# Reading a Designed Interface on a Cytochrome c, One Substitution at a Time

The target is a cytochrome c from Pseudomonadota, a member of a family of heme-bearing electron carriers; the sequence may be one domain of it. The binder is a 65-residue minibinder.

Target sequence: MRIEALRLSLGLCALVLGACSASSADDTIAAAPAKRVLETPELMVHVVEPAARGFWRGYSEVLDENGWRDISPSSEADWKRVEDGAATLMVGGHLLLQPEYAREPVADWNRLTQQFLDLATEGKAQAENQSKDAMLVIGEQLDETCDSCHAQFAPHVN

Starting binder sequence: MEILITPELKVKTPEDGVEVAKEILKILPDPKSEKFQETYNRLKKGAGYNLRYKYIYKALIKLLQ

Folding the sequences together gives this model.
């Protein structure tokens, strides 16, 4: 029957799929177990915290004896530093989502880390748009996410 | 000396608002001064949109009574 001829063609497709799988297994798919490039405290101190300081300059004010002053970005270069901060936060979020960083309960870890990553991603987009009002909203939500994660997984930080 | 107001400023309870309001009064001790009045009006405006400013604003009013 002509369907058996199609079975031969599908058999070749199946062999191609099997070869695809074998090819993936033959390359570097069996890499060494992942290890943390920085332990979580070092990742926070050296990567996440500096990036966060850069990012929330997108909404910054100061009160001193000279009164209340707006020191939010006013130049293209200032906004690029805010965007760079957000991009770096995204890298930190992607690292923290890796299995070697996750802590039990993993569902809570992934939820909070994904929320952090989503906020950093939105923050980068709004920094590109130079949207100061969006920076306040995103920054407050990011801060709450940081606090929630620290309260559960690093209570000594708070 | 100074208070840096960013999204990281931790004012999550009325008690946090009291601590910030006390720092404001250390920096600007004369409530009649122009800079204090400008600060007060900024907090009043922000209290309509932001809970942190609301806590600070309410605390400042209470401390001035």
């Amino acid at each position: 029957m002509r369907i058996e001829a199609l079975r031969l063609s599908l058999g070749l497709c199946a062999l191609v799929l099997g070869a695809c799988s074998a090819s993936s297994a033959d390359d570097t798919i069996a890499a060494a177990p992942a290890k943390r490039v920085l332990e979580t405290p070092e990742l926070m101190v050296h990567v996440v915290e500096p990036a966060a300081r850069g990012f929330w300059r997108g909404y910054s004010e100061v009160l001193d004896e000279n009164g209340w002053r707006d020191i939010s970005p006013s130049s293209e270069a200032d906004w690029k530093r805010v965007e760079d901060g957000a991009a770096t936060l995204m890298v930190g979020g992607h690292l923290l989502l890796q299995p070697e960083y996750a802590r039990e309960p993993v569902a809570d870890w992934n939820r909070l880390t994904q929320q952090f990553l989503d906020l950093a991603t939105e923050g980068k987009a709004q920094a590109e748009n130079q949207s100061k009002d969006a920076m306040l909203v995103i920054g407050e939500q990011l801060d709450e996410t940081c606090d929630s994660c620290h309260a559960q997984f690093a209570p000594h930080v708070n | 000396m100074e208070i840096l107001i960013t999204p990281e400023l931790k004012v999550k309870t009325p008690e946090d608002g009291v601590e910030v309001a006390k720092e404001i009064l250390k920096i600007l001790p004369d409530p009649k001064s122009e800079k204090f009045q400008e600060t007060y009006n900024r907090l009043k405006k922000g209290a309509g949109y932001n809970l942190r400013y609301k806590y600070i604003y309410k605390a400042l009013i209470k401390l001035l009574q």

The target site mixes greasy and acidic surface. Its strands offer Glu61, Val62, Leu63 and Trp68, its helices offer Trp56, Leu136, Gly139, Glu140, Asp143 and Asp147, and loops carrying Tyr59, Asp64 and Glu65 lie between. The binder lays its first strand along target residues 61 to 63, with backbone hydrogen bonds from binder Ile3 and Ile5. Binder Lys10 and Lys12 face the target's Asp143 and Asp147, while binder Thr39, Arg42, Leu43 and Tyr53 gather around the target's Trp68.

Nothing here was measured in a laboratory: the structures and the effects on binding are all computed. Each mutant is compared with the parent, meaning the best design so far.

## 1. Arg52 to Lys

Binder Arg52 opens the third helix. It lies against the target's Glu140 and forms a salt bridge with it. The substitution keeps the positive charge on a slimmer side chain.

In the event of Arg52 to Lys, affinity for the target will probably increase, and by a large margin. This mutant becomes the parent. Lys52 keeps both the contact and the salt bridge with Glu140, so its own contacts don't explain the gain. One possible clue is nearby: binder Pro7 now also touches the target's Tyr59, Leu136 and Glu140.

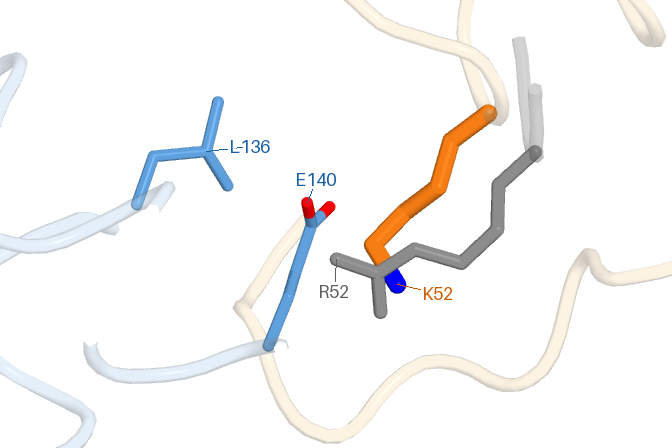
Arg52 to Lys beside target residues Leu136 and Glu140, with the old side chain in gray, the new one in orange and the target's residues in blue. Dashes in these pictures mark polar contacts in a single prediction; the discussion ignores those that don't recur across predictions.

## 2. Lys10 to Arg and Lys12 to Ile

Both residues sit in the loop after the first strand. In the parent, binder Lys10 makes salt bridges with the target's Asp143 and Asp147, and Lys12 makes one with Asp147. One substitution keeps the charge; the other replaces it with a greasy side chain.

Predicted binding affinity following this pair turns out far lower, so the parent stands. Arg10 retains both salt bridges, but Ile12 has no steady contact with the target. Losing a positive charge opposite acidic residues is a likely cause, though the pair was not tested apart.

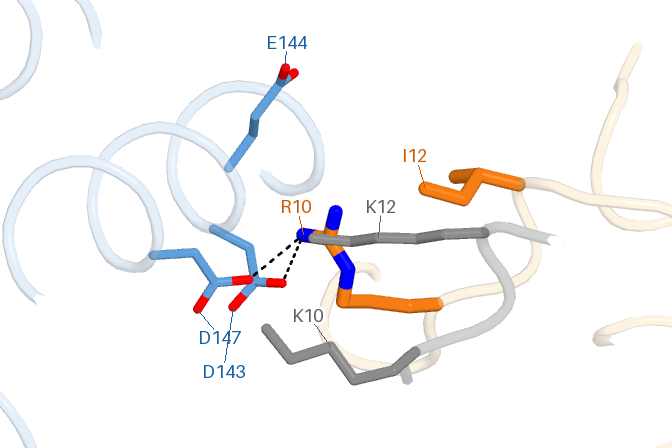
Lys10 to Arg and Lys12 to Ile near target residues Asp143, Glu144 and Asp147.

## 3. Met1 to Ile

Binder Met1 is the loose N-terminal residue, only grazing the target's Leu63, Asp64 and Glu65. The substitution trades one greasy side chain for another.

Following Met1 to Ile, this binder is predicted to bind the target about as strongly as before, and the parent is kept. Ile1 has equally faint contact with Leu63 and Asp64. A residue that contributes so little probably has little to lose.

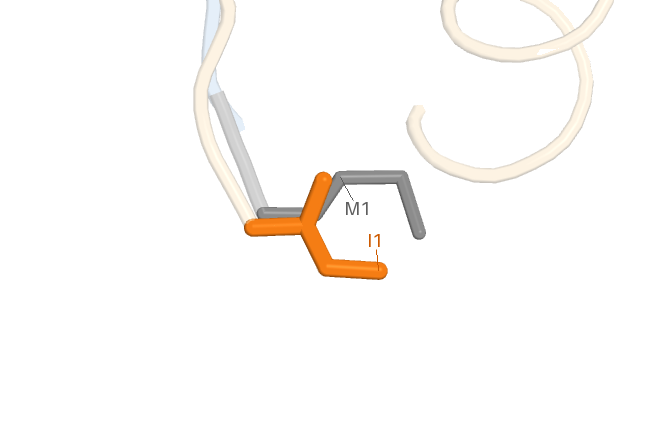
Met1 to Ile at the binder's N-terminus, where no target residue is close enough to be drawn.

## 4. Ile24 to Tyr and Asn50 to Leu

Binder Ile24, in the first helix, rests against the target's Leu63. Binder Asn50, in the loop before the third helix, touches the target's Leu136 and hydrogen-bonds to Glu140. One substitution adds an aromatic ring with a hydroxyl; the other removes a polar group.

In the event of this pair, affinity for the target will probably decrease sharply. The parent remains. Tyr24 still meets Leu63 and Leu50 still meets Leu136, but the hydrogen bond to Glu140 is gone. That loss may contribute, although Tyr24 could equally be to blame.

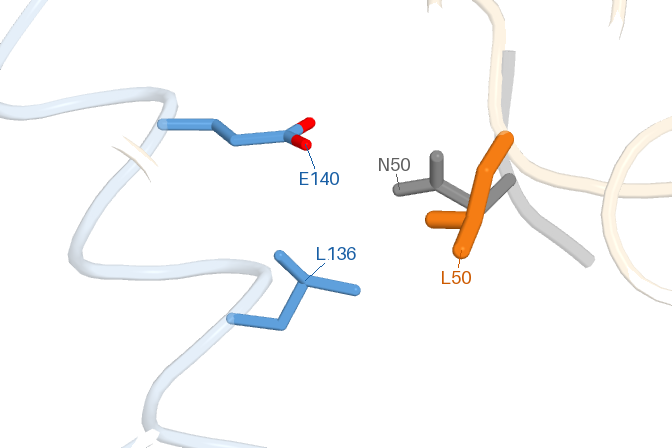
Asn50 to Leu beside target residues Leu136 and Glu140.

## 5. Leu28 to Arg

Binder Leu28 sits in the loop after the first helix, in light contact with the target's Leu63, Asp64 and Glu65. The substitution brings a long, positively charged side chain to an acidic patch.

Predicted binding affinity following Leu28 to Arg turns out roughly unchanged, so the parent is retained. The Arg28 side chain hydrogen-bonds to the backbone of Asp64 and Glu65 and lies against Glu65. Meanwhile binder Lys35 loses its contact with the target's Gly67. New polar contacts at an exposed edge may simply replace interactions with water, leaving little net gain.

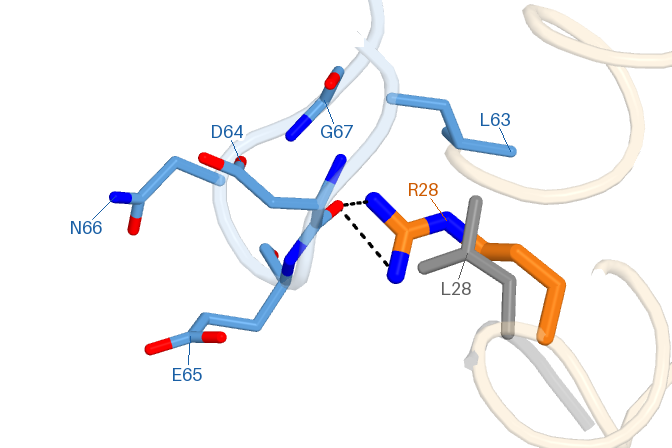
Leu28 to Arg near target residues Leu63, Asp64, Glu65, Asn66 and Gly67.

## 6. Glu8 to Met and Asn50 to Phe

Binder Glu8, in the loop after the first strand, rests against the target's Trp56. Asn50 again starts with its Leu136 contact and its hydrogen bond to Glu140. Both substitutions bring in greasier side chains.

Following this pair, the binder is predicted to bind the target about as strongly as before, and neither substitution is carried forward. Met8 still covers Trp56. Phe50 gives up the hydrogen bond but reaches the target's Asp133, Leu136 and Val137. The broader contact of a large ring may compensate for the lost polar one, though Met8 could also have a share.

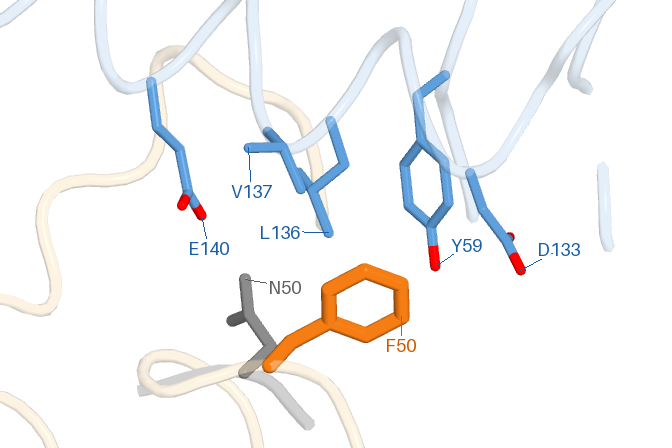
Asn50 to Phe among target residues Tyr59, Asp133, Leu136, Val137 and Glu140.

## 7. Ile3 to Phe and Ile27 to His

Binder Ile3, in the first strand, shares a backbone hydrogen bond with the target's Leu63 and rests against its side chain. Binder Ile27, in the first helix, lies against the target's Asp64. One substitution adds a bulky ring, the other a polar one.

In the event of this pair, affinity for the target will probably fall by a large amount, and the parent stands. The model cannot place either new residue reliably, so there are no contacts from which to explain the drop or divide the blame.

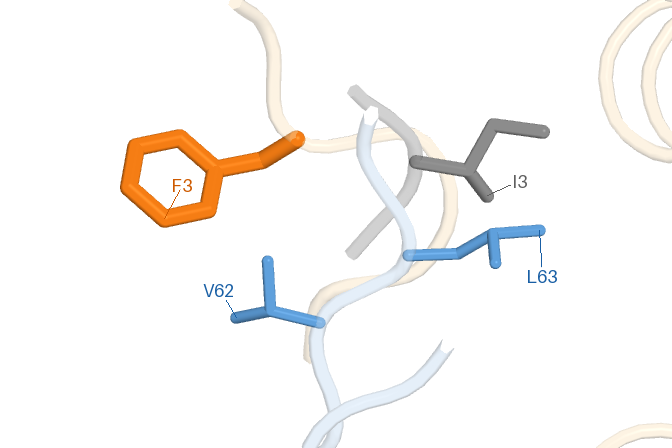
Ile3 to Phe near target residues Val62 and Leu63.

## 8. Asn50 to Gln

This mutant changes position 50 alone. Asn50 has the same contacts with the target's Leu136 and Glu140, and glutamine carries the same amide group on a side chain one carbon longer.

Predicted binding affinity following Asn50 to Gln turns out much lower, so asparagine stays. Gln50 still touches Leu136 but loses the hydrogen bond to Glu140, and binder Lys52 no longer lies against Glu140. The extra length probably misplaces the amide, with none of the broad contact that Phe50 offered in exchange.

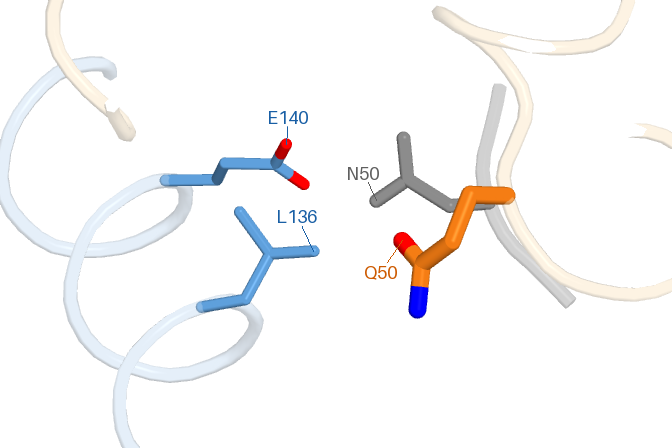
Asn50 to Gln beside target residues Leu136 and Glu140.

## 9. Pro7 to Asn and Tyr53 to Trp

Binder Pro7, in the loop after the first strand, touches the target's Trp56, Tyr59, Leu136, Gly139 and Glu140. Binder Tyr53, in the third helix, hydrogen-bonds to the target's Tyr59 and Glu61 and lies against Trp68.

Following this pair, the binder is predicted to bind the target far more weakly, and the parent remains. Asn7 keeps only Trp56 and Gly139; Trp53 shifts to Tyr59 and Leu136 without the hydrogen bonds. Binder Lys10 also loses both its salt bridges. The shrunken contact set fits the drop, but the two substitutions cannot be separated.

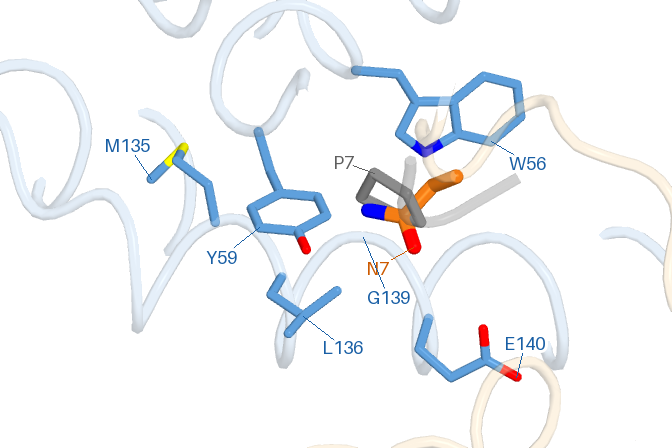
Pro7 to Asn among target residues Trp56, Tyr59, Met135, Leu136, Gly139 and Glu140.

## 10. Ile5 to Phe and Glu8 to Tyr

Binder Ile5, in the first strand, shares a backbone hydrogen bond with the target's Glu61 and rests against Trp68. Glu8 covers Trp56. Both substitutions introduce aromatic rings, and the second also removes a negative charge.

In the event of this pair, affinity for the target will probably increase. Both substitutions are carried forward in the new parent. Phe5 keeps the backbone bond and touches both Glu61 and Trp68, while Tyr8 touches Trp56 and Asp143. Larger aromatic surfaces beside the target's tryptophans are a plausible reason, with the credit shared.

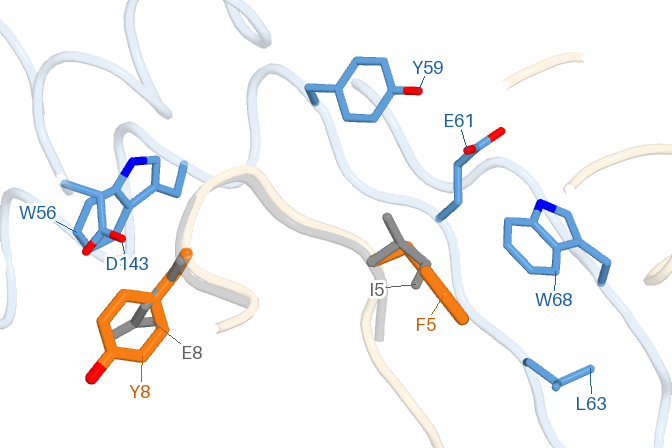
Ile5 to Phe and Glu8 to Tyr near target residues Trp56, Tyr59, Glu61, Leu63, Trp68 and Asp143.

## 11. Pro7 to Tyr and Tyr8 to Arg

Pro7 has the same five target neighbors as before, and the newly installed Tyr8 touches the target's Trp56 and Asp143. The substitutions put a large ring at 7 and a positive charge at 8.

Predicted binding affinity following this pair turns out far lower, and the parent is unchanged. Tyr7 touches Phe55, Trp56, Gly139 and Glu140, and its side chain hydrogen-bonds to the backbone of Trp56, but it loses Tyr59 and Leu136. Arg8 keeps only Trp56. These mixed contacts don't clearly explain so large a drop.

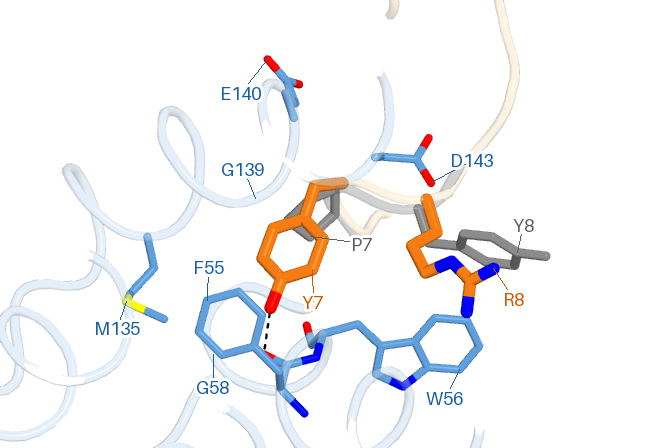
Pro7 to Tyr and Tyr8 to Arg among target residues Phe55, Trp56, Gly58, Met135, Gly139, Glu140 and Asp143.

## 12. Lys12 to His and Ile24 to Leu

Binder Lys12 holds its salt bridge with the target's Asp147, and Ile24 rests against Leu63. The first substitution gives up a dependable positive charge; the second only reshapes a greasy side chain.

Following this pair, the binder is predicted to bind the target more weakly, so the parent is kept. His12 has only faint contact with Asp143 and Asp147, while Leu24 still meets Leu63. Histidine is often uncharged near neutral pH, so a weakened attraction to the acids is a reasonable suspect, but not an isolated one.

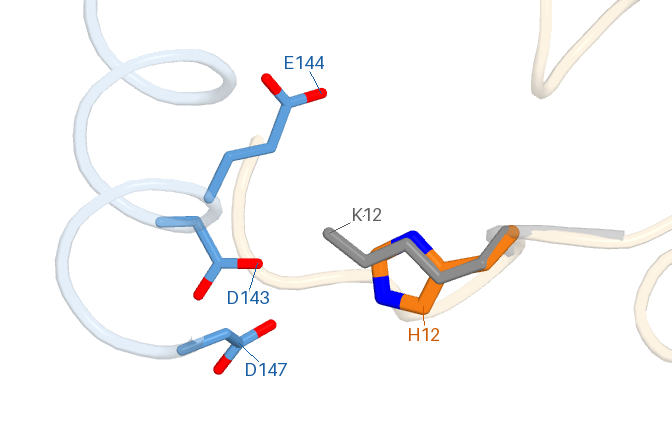
Lys12 to His near target residues Asp143, Glu144 and Asp147.

## 13. Arg42 to Lys

Binder Arg42, in the second helix, hydrogen-bonds to the target's Tyr59, forms a salt bridge with Glu61 and lies against Trp68. The substitution keeps the charge but changes the group that carries it.

In the event of Arg42 to Lys, affinity for the target will probably stay put, and arginine remains in the parent. Lys42 keeps only the Trp68 contact, and binder Tyr53 loses its hydrogen bond to Glu61. Losses like these would normally point to a drop in predicted affinity, so the contacts don't explain this result.

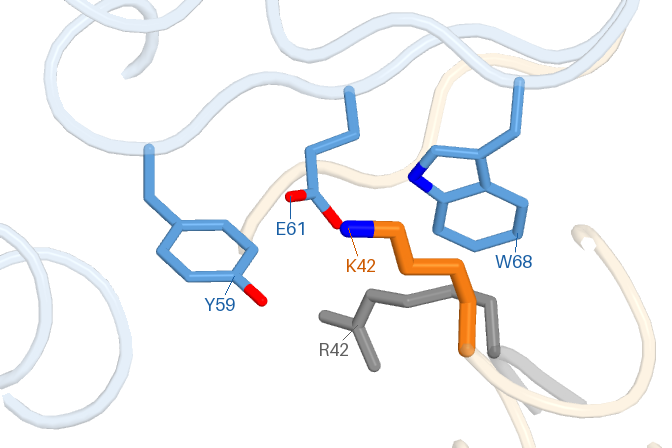
Arg42 to Lys near target residues Tyr59, Glu61 and Trp68.

## 14. Ile3 to Leu

Binder Ile3 now engages the target mainly through its backbone hydrogen bond with Leu63. The substitution keeps the size and greasiness and moves the branch point of the side chain.

Predicted binding affinity following Ile3 to Leu turns out higher, and Leu3 enters the parent. The backbone bond survives. Nearby, binder Phe5 gains contact with the target's Tyr59 and Leu28 with Glu65, while Leu4 loses Val62. A subtle resettling of the strand may be responsible, but the contacts offer only a hint.

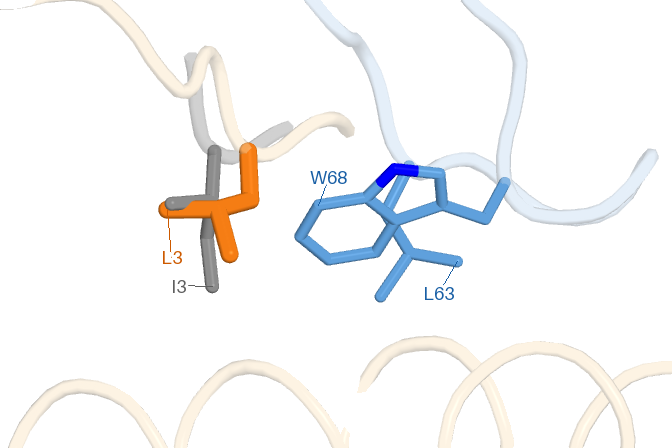
Ile3 to Leu near target residues Leu63 and Trp68.

## 15. Ile27 to Phe

Binder Ile27, in the first helix, touches the target's Leu63 and Asp64. The substitution replaces a compact greasy side chain with a larger aromatic one.

Following Ile27 to Phe, this binder is predicted to bind the target far more weakly, and isoleucine stays. Phe27 touches Asp64 but not Leu63, and binder Leu28 loses Glu65. The ring is probably too bulky for this spot.

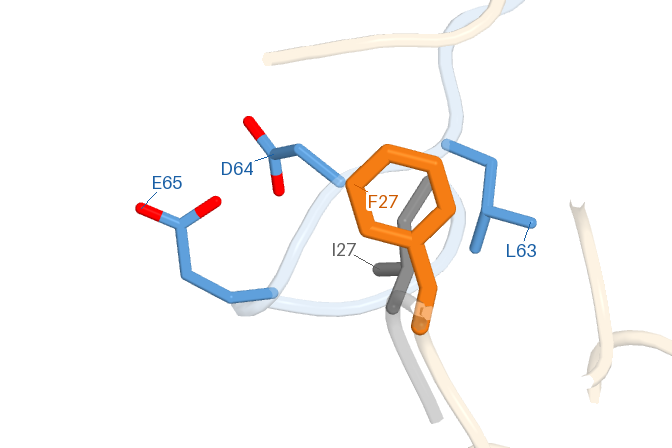
Ile27 to Phe near target residues Leu63, Asp64 and Glu65.

## 16. Leu43 to Thr

Binder Leu43, in the second helix, lies against the target's Trp68. The substitution makes the side chain shorter and more polar.

In the event of Leu43 to Thr, affinity for the target will probably decrease greatly, so the parent keeps leucine. Thr43 has no steady contact with the target. Losing greasy cover over Trp68 is the likely reason, even though binder Tyr53 moves into contact with that tryptophan.

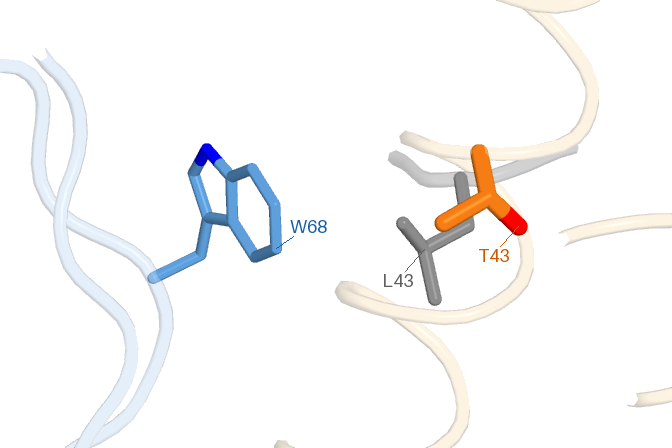
Leu43 to Thr beside target residue Trp68.

## The final design

The best design overall is the parent left by the Ile3 to Leu mutant. It carries Leu3, Phe5, Tyr8 and Lys52, and its predicted binding is far stronger than that of the starting binder.

Final binder sequence: MELLFTPYLKVKTPEDGVEVAKEILKILPDPKSEKFQETYNRLKKGAGYNLKYKYIYKALIKLLQ

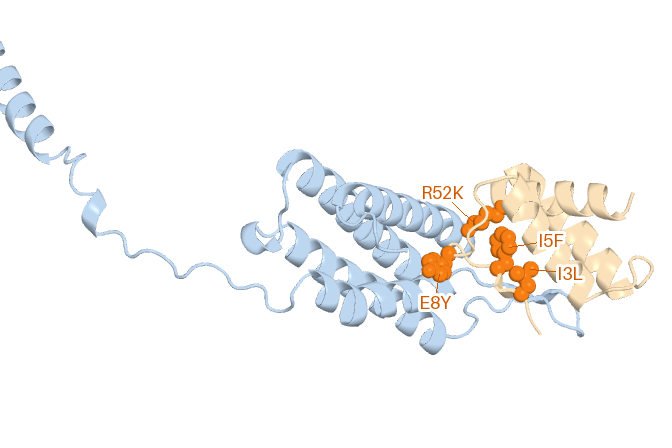
The whole final complex, with the target in pale blue, the binder in pale orange and the side chains that differ from the start as orange spheres.

## What this target wants from a binder

Around the target's Trp68, the predictions favor greasy cover: leucine at binder position 43, where threonine alone costs a great deal, and phenylalanine at 5, which arrived together with Tyr8. Position 42 accepts arginine or lysine. At the strand edge, leucine at 3 is favored over isoleucine. Position 27 favors compact isoleucine over phenylalanine.

Facing the acids, lysine is favored over arginine at 52, though both are positive. Lysine also looks best at 12, since isoleucine and histidine each appeared in weaker pairs. At 50, asparagine is the safe choice: glutamine alone is predicted to hurt badly, leucine failed in a pair, and phenylalanine was tolerated alongside Met8.

Proline at 7 looks worth keeping, because both mutants that replaced it fell sharply, each with a second substitution. Tyr53 and Ile24 deserve the same caution for the same reason. Positions 1 and 28 tolerated the changes tried, so they promise little. Above all, the predictions advise against giving up positive charge near Asp147, greasy contact with Trp68, or a close fit beside Leu63.